Designing a minibinder against the C-terminal domain of Chitinophaga TonB

The binder covers a surface on the C-terminal domain of Chitinophaga TonB made of an exposed strand near the end of the chain, a neighbouring helix and a proline-containing loop. Hydrophobic side chains lie between strand and helix, with charged ones around them.

The target sequence is: MWIMESRNLAYPLTMKSLLTACLLLLGIQMGAFCQSGCATYYNFTEVPPKYPGEEMGIMKHAQDKILPLVSAFYKNVDLDPGNWITSLWATLYINKRGTVVDVDIPDDRVRGSLRQHLCDEFLKMKGWKPARQDSQPVCATYPYTIRCIRWQD

The 83-residue starting binder is: MRKYFMNVFDTPKATLFQLTVEDEDGNETTYYVSTNPDDDGYGAEFEREDDADVFVVYLKDEDGDDIIITVYIYDDGSYEVEE

Predicted structure:
């Protein structure tokens, strides 16, 4: 009777070591998720995010990539041009390395495949310099806005 | 009289215009104008009013003569151009 209970003491220590190893493995997985993105994005910074060519580069990107994409979608679904959007308001989420990692387009008329294609095009943008606050790169938003859109193509 | 068409791009540092002017004969000229004094395309001044963004835009025609227009962009998305 006593000999069997003494061996049980050794086994509980082994069980505790196994439980500790499992918790460490779970912690490693949780740590990897916590390191995958920015916790906080600034909406205003001392130095905003900068795209190659700055403001002219943004306008060129809009003309070359964004407006043709919207036009092609509306032509494909045969929507009367009087009912096409005349503005696009997008918020780009740009991390400390200048990568666009998320896009918000709040307009309910921008949905489905149009929304998906627009978001994909924004996510493809390259060459952003990150925002800076107190001389440090920070995660920040960039307001990407086109208004008064005239559709002639 | 002239007709004016635009796409307007707002950025943190500037408002940019892709402005097309159609003359009485139907000829179109496109101008690229910025509100930022540091831009090569600088040619617009901005003032915020109660219900509108107001821009005074300075253009040159083919002969180098001034075209000066006032663009009102209202909060409801409508706009007006005044010569």
């Amino acid at each position: 009777m006593w000999i069997m209970e003494s061996r049980n003491l050794a086994y509980p220590l082994t069980m505790k070591s196994l439980l500790t190893a499992c918790l460490l493995l779970l912690g490693i997985q949780m740590g990897a998720f916590c390191q995958s993105g920015c916790a906080t994005y600034y909406n205003f910074t001392e130095v905003p995010p900068k795209y190659p060519g700055e403001e002219m580069g943004i306008m060129k990107h809009a003309q070359d990539k964004i407006l043709p994409l919207v036009s092609a979608f509306y032509k494909n679904v045969d929507l009367d041009p009087g009912n096409w959007i005349t503005s696009l308001w997008a918020t780009l989420y740009i991390n400390k390395r200048g990568t666009v990692v998320d896009v918000d387009i709040p307009d309910d008329r921008v949905r489905g495949s149009l929304r998906q294609h627009l978001c994909d095009e924004f996510l493809k943008m390259k060459g952003w310099k990150p925002a800076r606050q107190d001389s440090q790169p920070v995660c920040a938003t960039y307001p990407y806005t086109i208004r008064c859109i005239r559709w002639q193509d | 009289m002239r007709k004016y068409f635009m796409n307007v791009f707002d950025t943190p540092k500037a408002t940019l215009f892709q402005l097309t002017v159609e003359d009485e004969d139907g000829n179109e000229t496109t101008y690229y104008v910025s509100t930022n004094p540091d831009d090569d395309g600088y040619g617009a001044e901005f003032e915020r009013e109660d219900d509108a963004d107001v821009f005074v835009v300075y253009l040159k025609d083919e002969d180098g003569d001034d075209i000066i227009i006032t663009v009102y962009i209202y909060d409801d998305g409508s706009y007006e151009v005044e010569e």

All structures and outcomes here are computed by a model, and none has been measured. Each design is compared with the template, the best design up to that point, and substitutions always refer to the binder.

The first design, K13Y, makes the modelled interaction stronger. The lysine formed a salt bridge with target E54 but sat near the like charge of target K50. Tyrosine lies against the target's P48, K50 and E55 and hydrogen bonds to the P48 backbone. Better packing and relief from repulsion probably outweigh the lost salt bridge. This becomes the template.

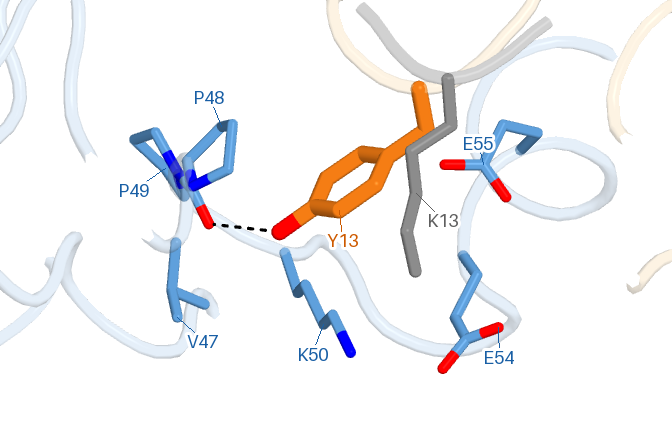
K13Y beside target P48, K50, E54 and E55, with the old side chain gray, the new one orange and target residues blue. Dashes in these pictures mark polar contacts in a single prediction; only those that persist from model to model count as bonds in the text.

With D10Q, computed binding drops sharply. Glutamine keeps the backbone hydrogen bond to target T145, but the salt bridge to target R147 becomes a neutral hydrogen bond, and binder Y13 loses its bond to the target loop. Both the missing charge and the extra length could contribute.

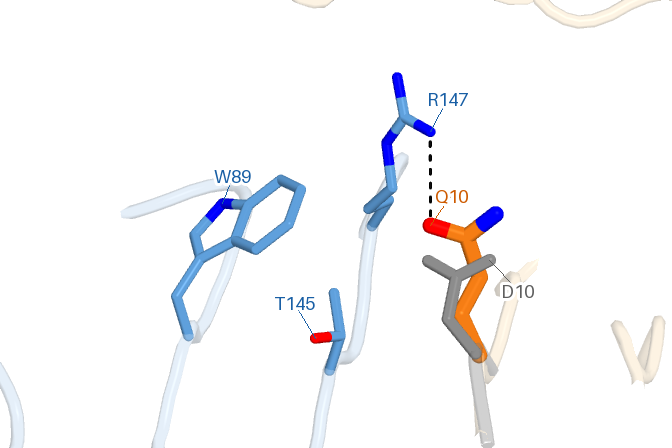
D10Q with target W89, T145 and R147.

F9R is much less likely to bind, by the model. The phenylalanine sat among target M59, A62 and I146. Arginine finds polar partners, including target E55 and Y142, but the binder shifts and its D10 loses the backbone bond to target T145. The new bonds seem a poor exchange for a ring in a hydrophobic pocket.

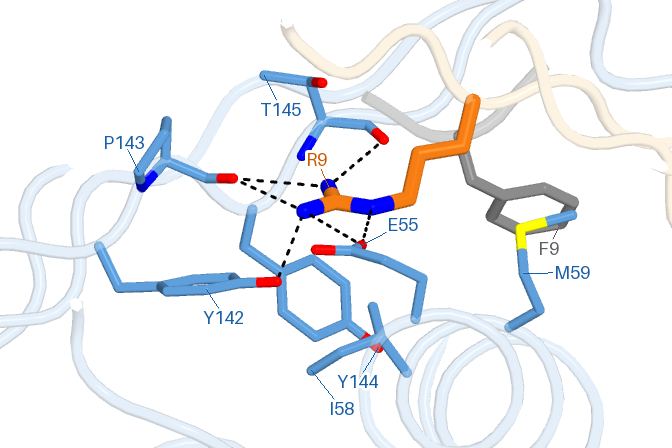
F9R with target E55, I58, M59 and Y142 through T145.

M6L leaves computed binding about where it was. Methionine only grazed target C148, I149 and R150, and leucine rests against C148 to no evident benefit. The template keeps M6.

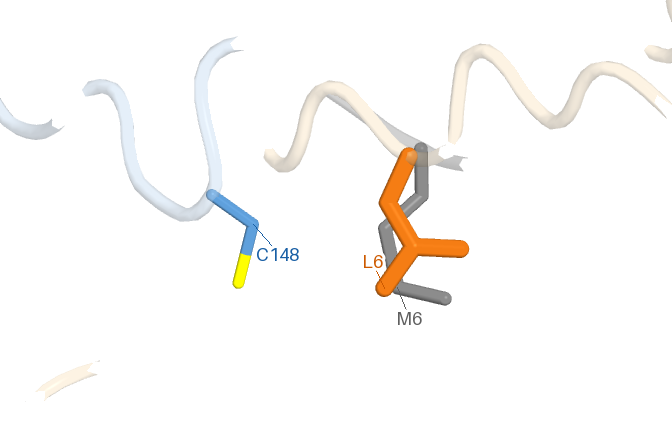
M6L next to target C148.

Y13N weakens the modelled interaction. Asparagine hydrogen bonds to target E55 but gives up the ring's contacts with target P48 and K50 and the bond to the P48 backbone. It is probably too small to cover that loop.

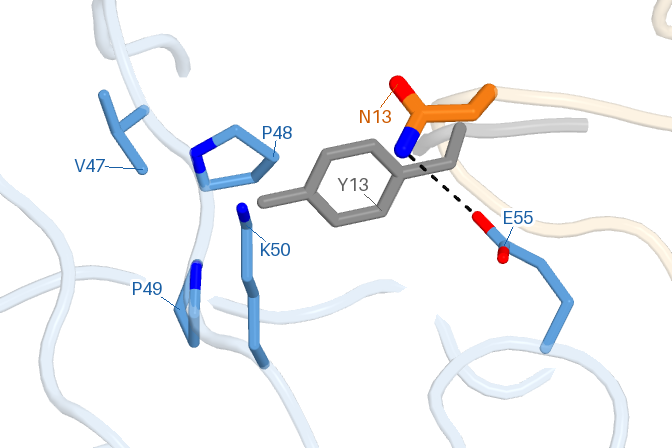
Y13N with target V47 through K50 and E55.

For Y32M, the model sees essentially no change. Tyrosine touched target M59, and methionine touches both M56 and M59, so this part of the helix appears to accept either side chain. Y32 stays.

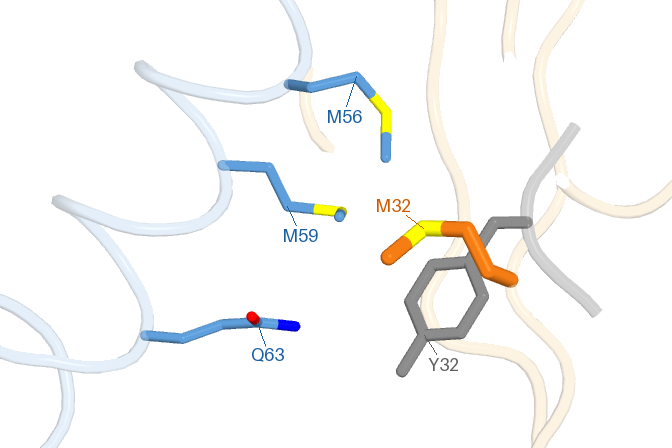
Y32M with target M56, M59 and Q63.

F5I+E28M sends computed binding far down. Isoleucine still contacts target R150, as the ring did, but M28 cannot keep the glutamate's salt bridge to that arginine. Binder Y13 also loses its bond to the target loop. The salt bridge is a plausible cause, though the two substitutions cannot be separated.

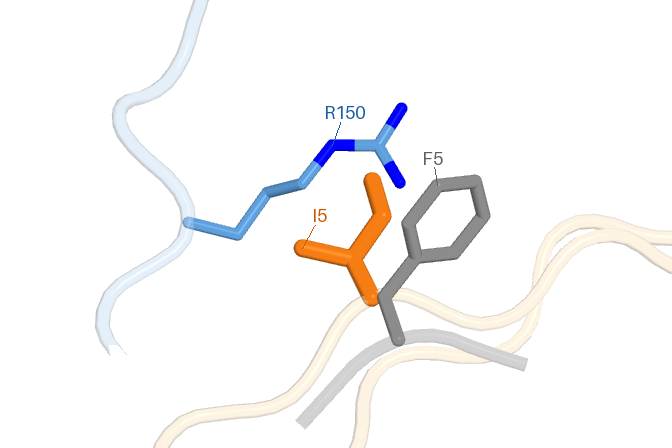
F5I beside target R150.

F5Y+E47R strengthens the modelled interaction. Position 5 stays against target R150, and binder position 47 has no lasting target contact before or after. The binder shifts, giving up the bond from its N7 to the target R150 backbone, while its M1 meets target Q152 and its R2 pairs backbones with target D153. This pairing at the chain ends may explain the gain, but neither substitution can take sole credit. Both join Y13 in the template.

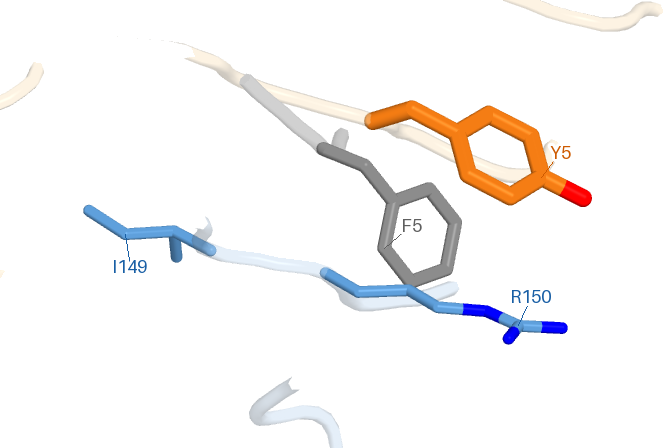
F5Y near target I149 and R150, with the old binder laid onto the new pose.

A14I makes the modelled interaction much weaker. Both side chains touch target E55, but with isoleucine the binder's P12 loses target P48, and its Y13 loses target K50 and the P48 backbone bond. The branched side chain may unsettle the adjoining binder loop.

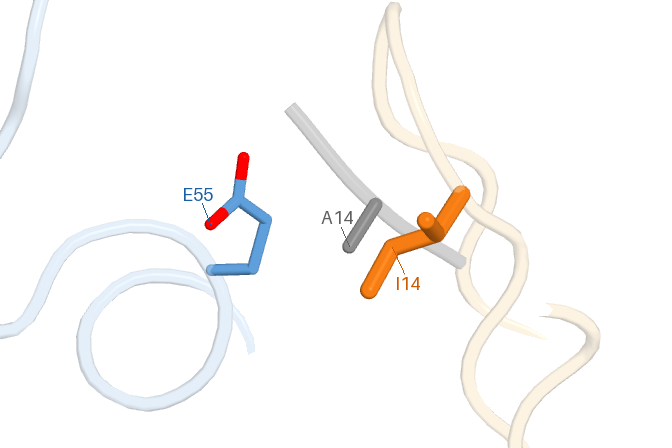
A14I beside target E55.

Computed binding also falls steeply with P12L. Leucine reaches the same target residues as proline, P48, Y142 and P143, yet binder Y13 again loses K50 and its bond to P48. Proline restricts the backbone, and probably helps to aim the neighbouring tyrosine.

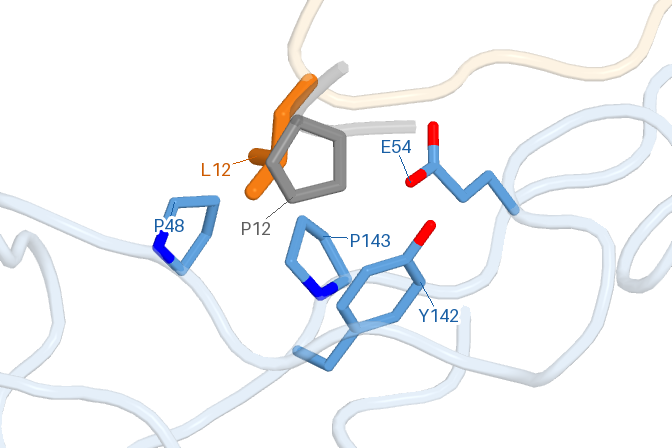
P12L with target P48, E54, Y142 and P143.

The model rates L19T+Y79R far less likely to bind. Binder L19 lay against target W151, and Y79 against target W84 and I149. Threonine makes no lasting contact, and arginine moves to W151. The binder slips into a different strand pairing, in which its Y4 replaces R2 opposite target D153. Losing hydrophobic cover is a likely cause, and either substitution could be responsible.

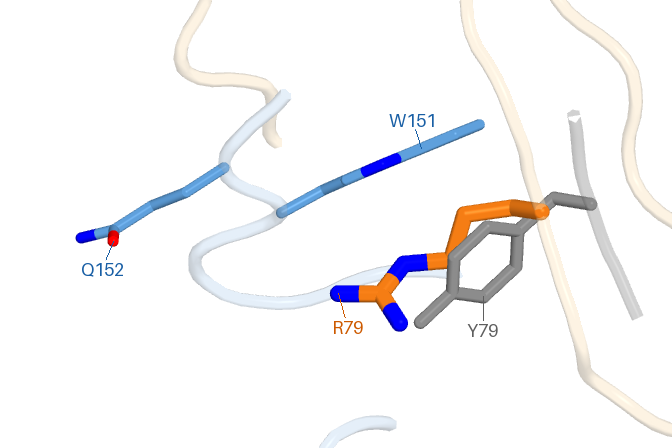
Y79R near target W151 and Q152, with the old binder laid onto the new pose.

Y13N, now made in the shifted template, lowers computed binding. Asparagine again offers only a hydrogen bond to target E55, in place of the tyrosine's P48 backbone bond and its contacts with target P48, K50 and E54. The preference for the ring holds in both poses.

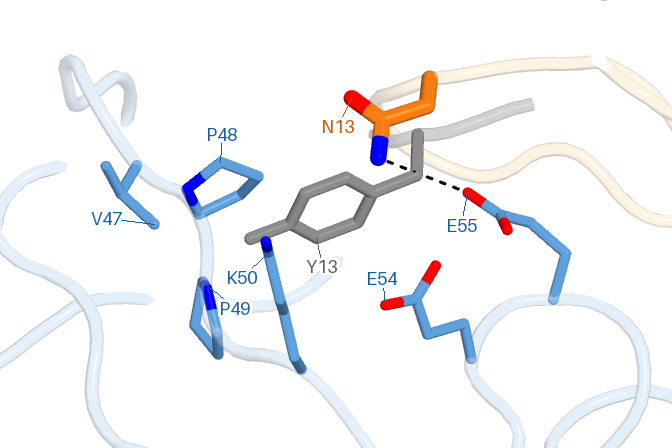
Y13N with target V47 through K50, E54 and E55.

With F17M, computed binding goes up. Neither side chain has a lasting target contact, and elsewhere binder R2 loses a salt bridge to target D153 and binder Y32 leaves target M56. The contacts do not explain the gain, which might arise within the binder's own fold. M17 is carried into the template.

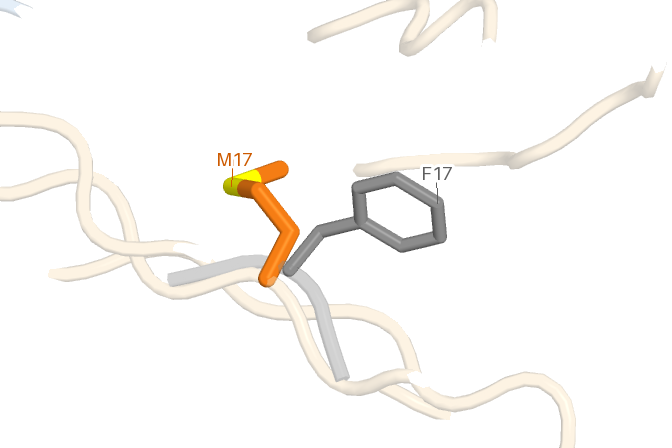
F17M, with no target residue close enough to be drawn.

F9Y+I73A gives a weaker modelled interaction. Tyrosine keeps the ring's contacts with target M59, A62 and I146, but alanine no longer reaches target I149 as isoleucine did. Binder M6 also loses I149, and binder D10 loses its salt bridge to target R147. Reduced packing may be the cause, although a hydroxyl in the hydrophobic pocket could also carry a cost.

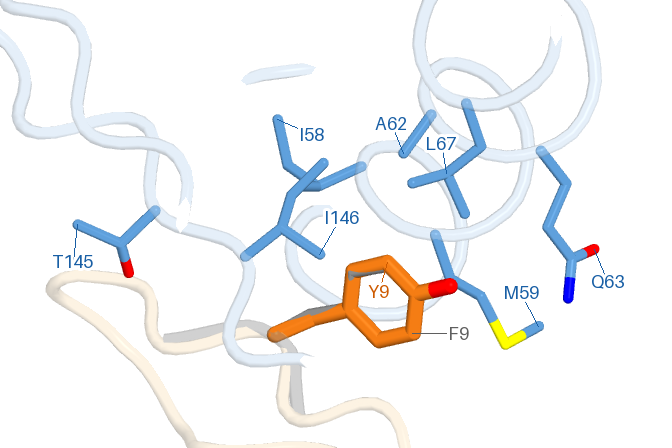
F9Y among target I58, M59, A62, Q63, L67, T145 and I146.

R2D is less likely to bind, by the model. Arginine's backbone paired with target D153, whereas aspartate has no lasting contact. The binder shifts, its Y4 loses target W151 and D153, and the original bond from its N7 to the target R150 backbone returns. A negative charge near the target's acidic end probably disfavors the pairing there.

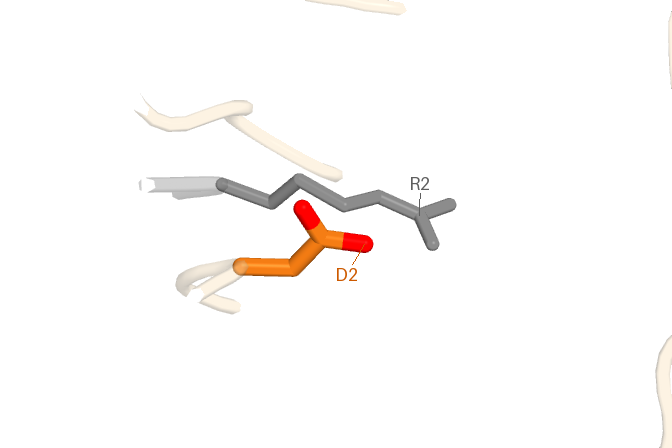
R2D, with the old binder laid onto the new pose and no target residue close enough to be drawn.

D10E makes the modelled interaction far weaker. Glutamate keeps both the backbone bond to target T145 and the salt bridge to target R147, but binder V8 loses R147 and binder T11 loses target E54. Charge alone is therefore not enough. Since glutamine also fared badly, aspartate's shorter reach is probably what fits here.

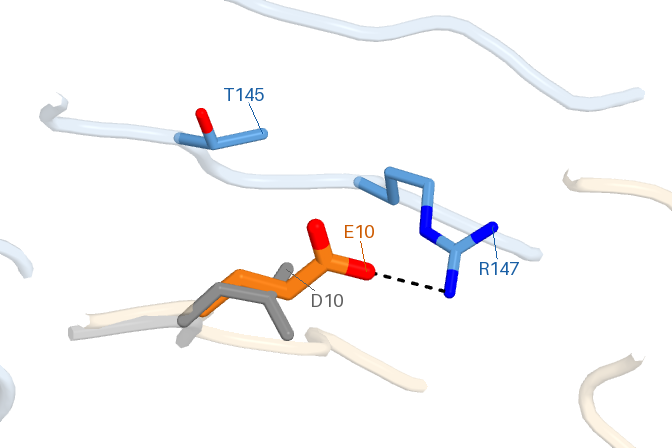
D10E with target T145 and R147.

The best design overall is F5Y+K13Y+F17M+E47R. It is far more likely to bind than the starting design, by the model, and its interface is predicted with confidence.

Its sequence is: MRKYYMNVFDTPYATLMQLTVEDEDGNETTYYVSTNPDDDGYGAEFRREDDADVFVVYLKDEDGDDIIITVYIYDDGSYEVEE

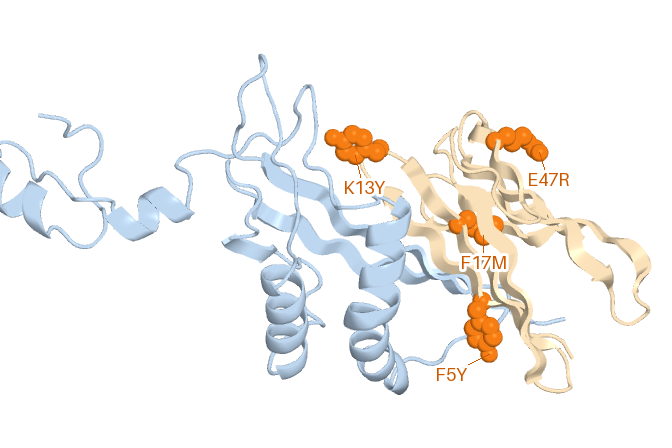
The final complex, with the target pale blue, the binder pale orange and the side chains that differ from the start as orange spheres.

For this target, the predictions favor a binder that pairs along the exposed strand, with the backbones of its D10, V8, M6, Y4 and R2 facing target T145, R147, I149, W151 and D153. Position 9 does best with phenylalanine in the pocket of target M59, A62 and I146, and position 10 with aspartate beside target R147. The loop around target P48 suits proline at binder position 12 and tyrosine at 13, followed by a small alanine at 14. Binder L16 and Q18 cover the helix, while L19, I73 and Y79 supply hydrophobic cover for target I149 and W151, though these last three were changed only in paired substitutions. Y5, R47 and M17 belong to the favored design without a clear explanation from their own contacts.

The predictions argue against arginine in the hydrophobic pocket, a longer side chain at 10, loss of the proline at 12 or the ring at 13, branched bulk at 14 and an acid at 2. They also suggest judging a substitution by its neighbours, since several large losses in computed binding leave the substituted position's contacts intact while loosening those beside it.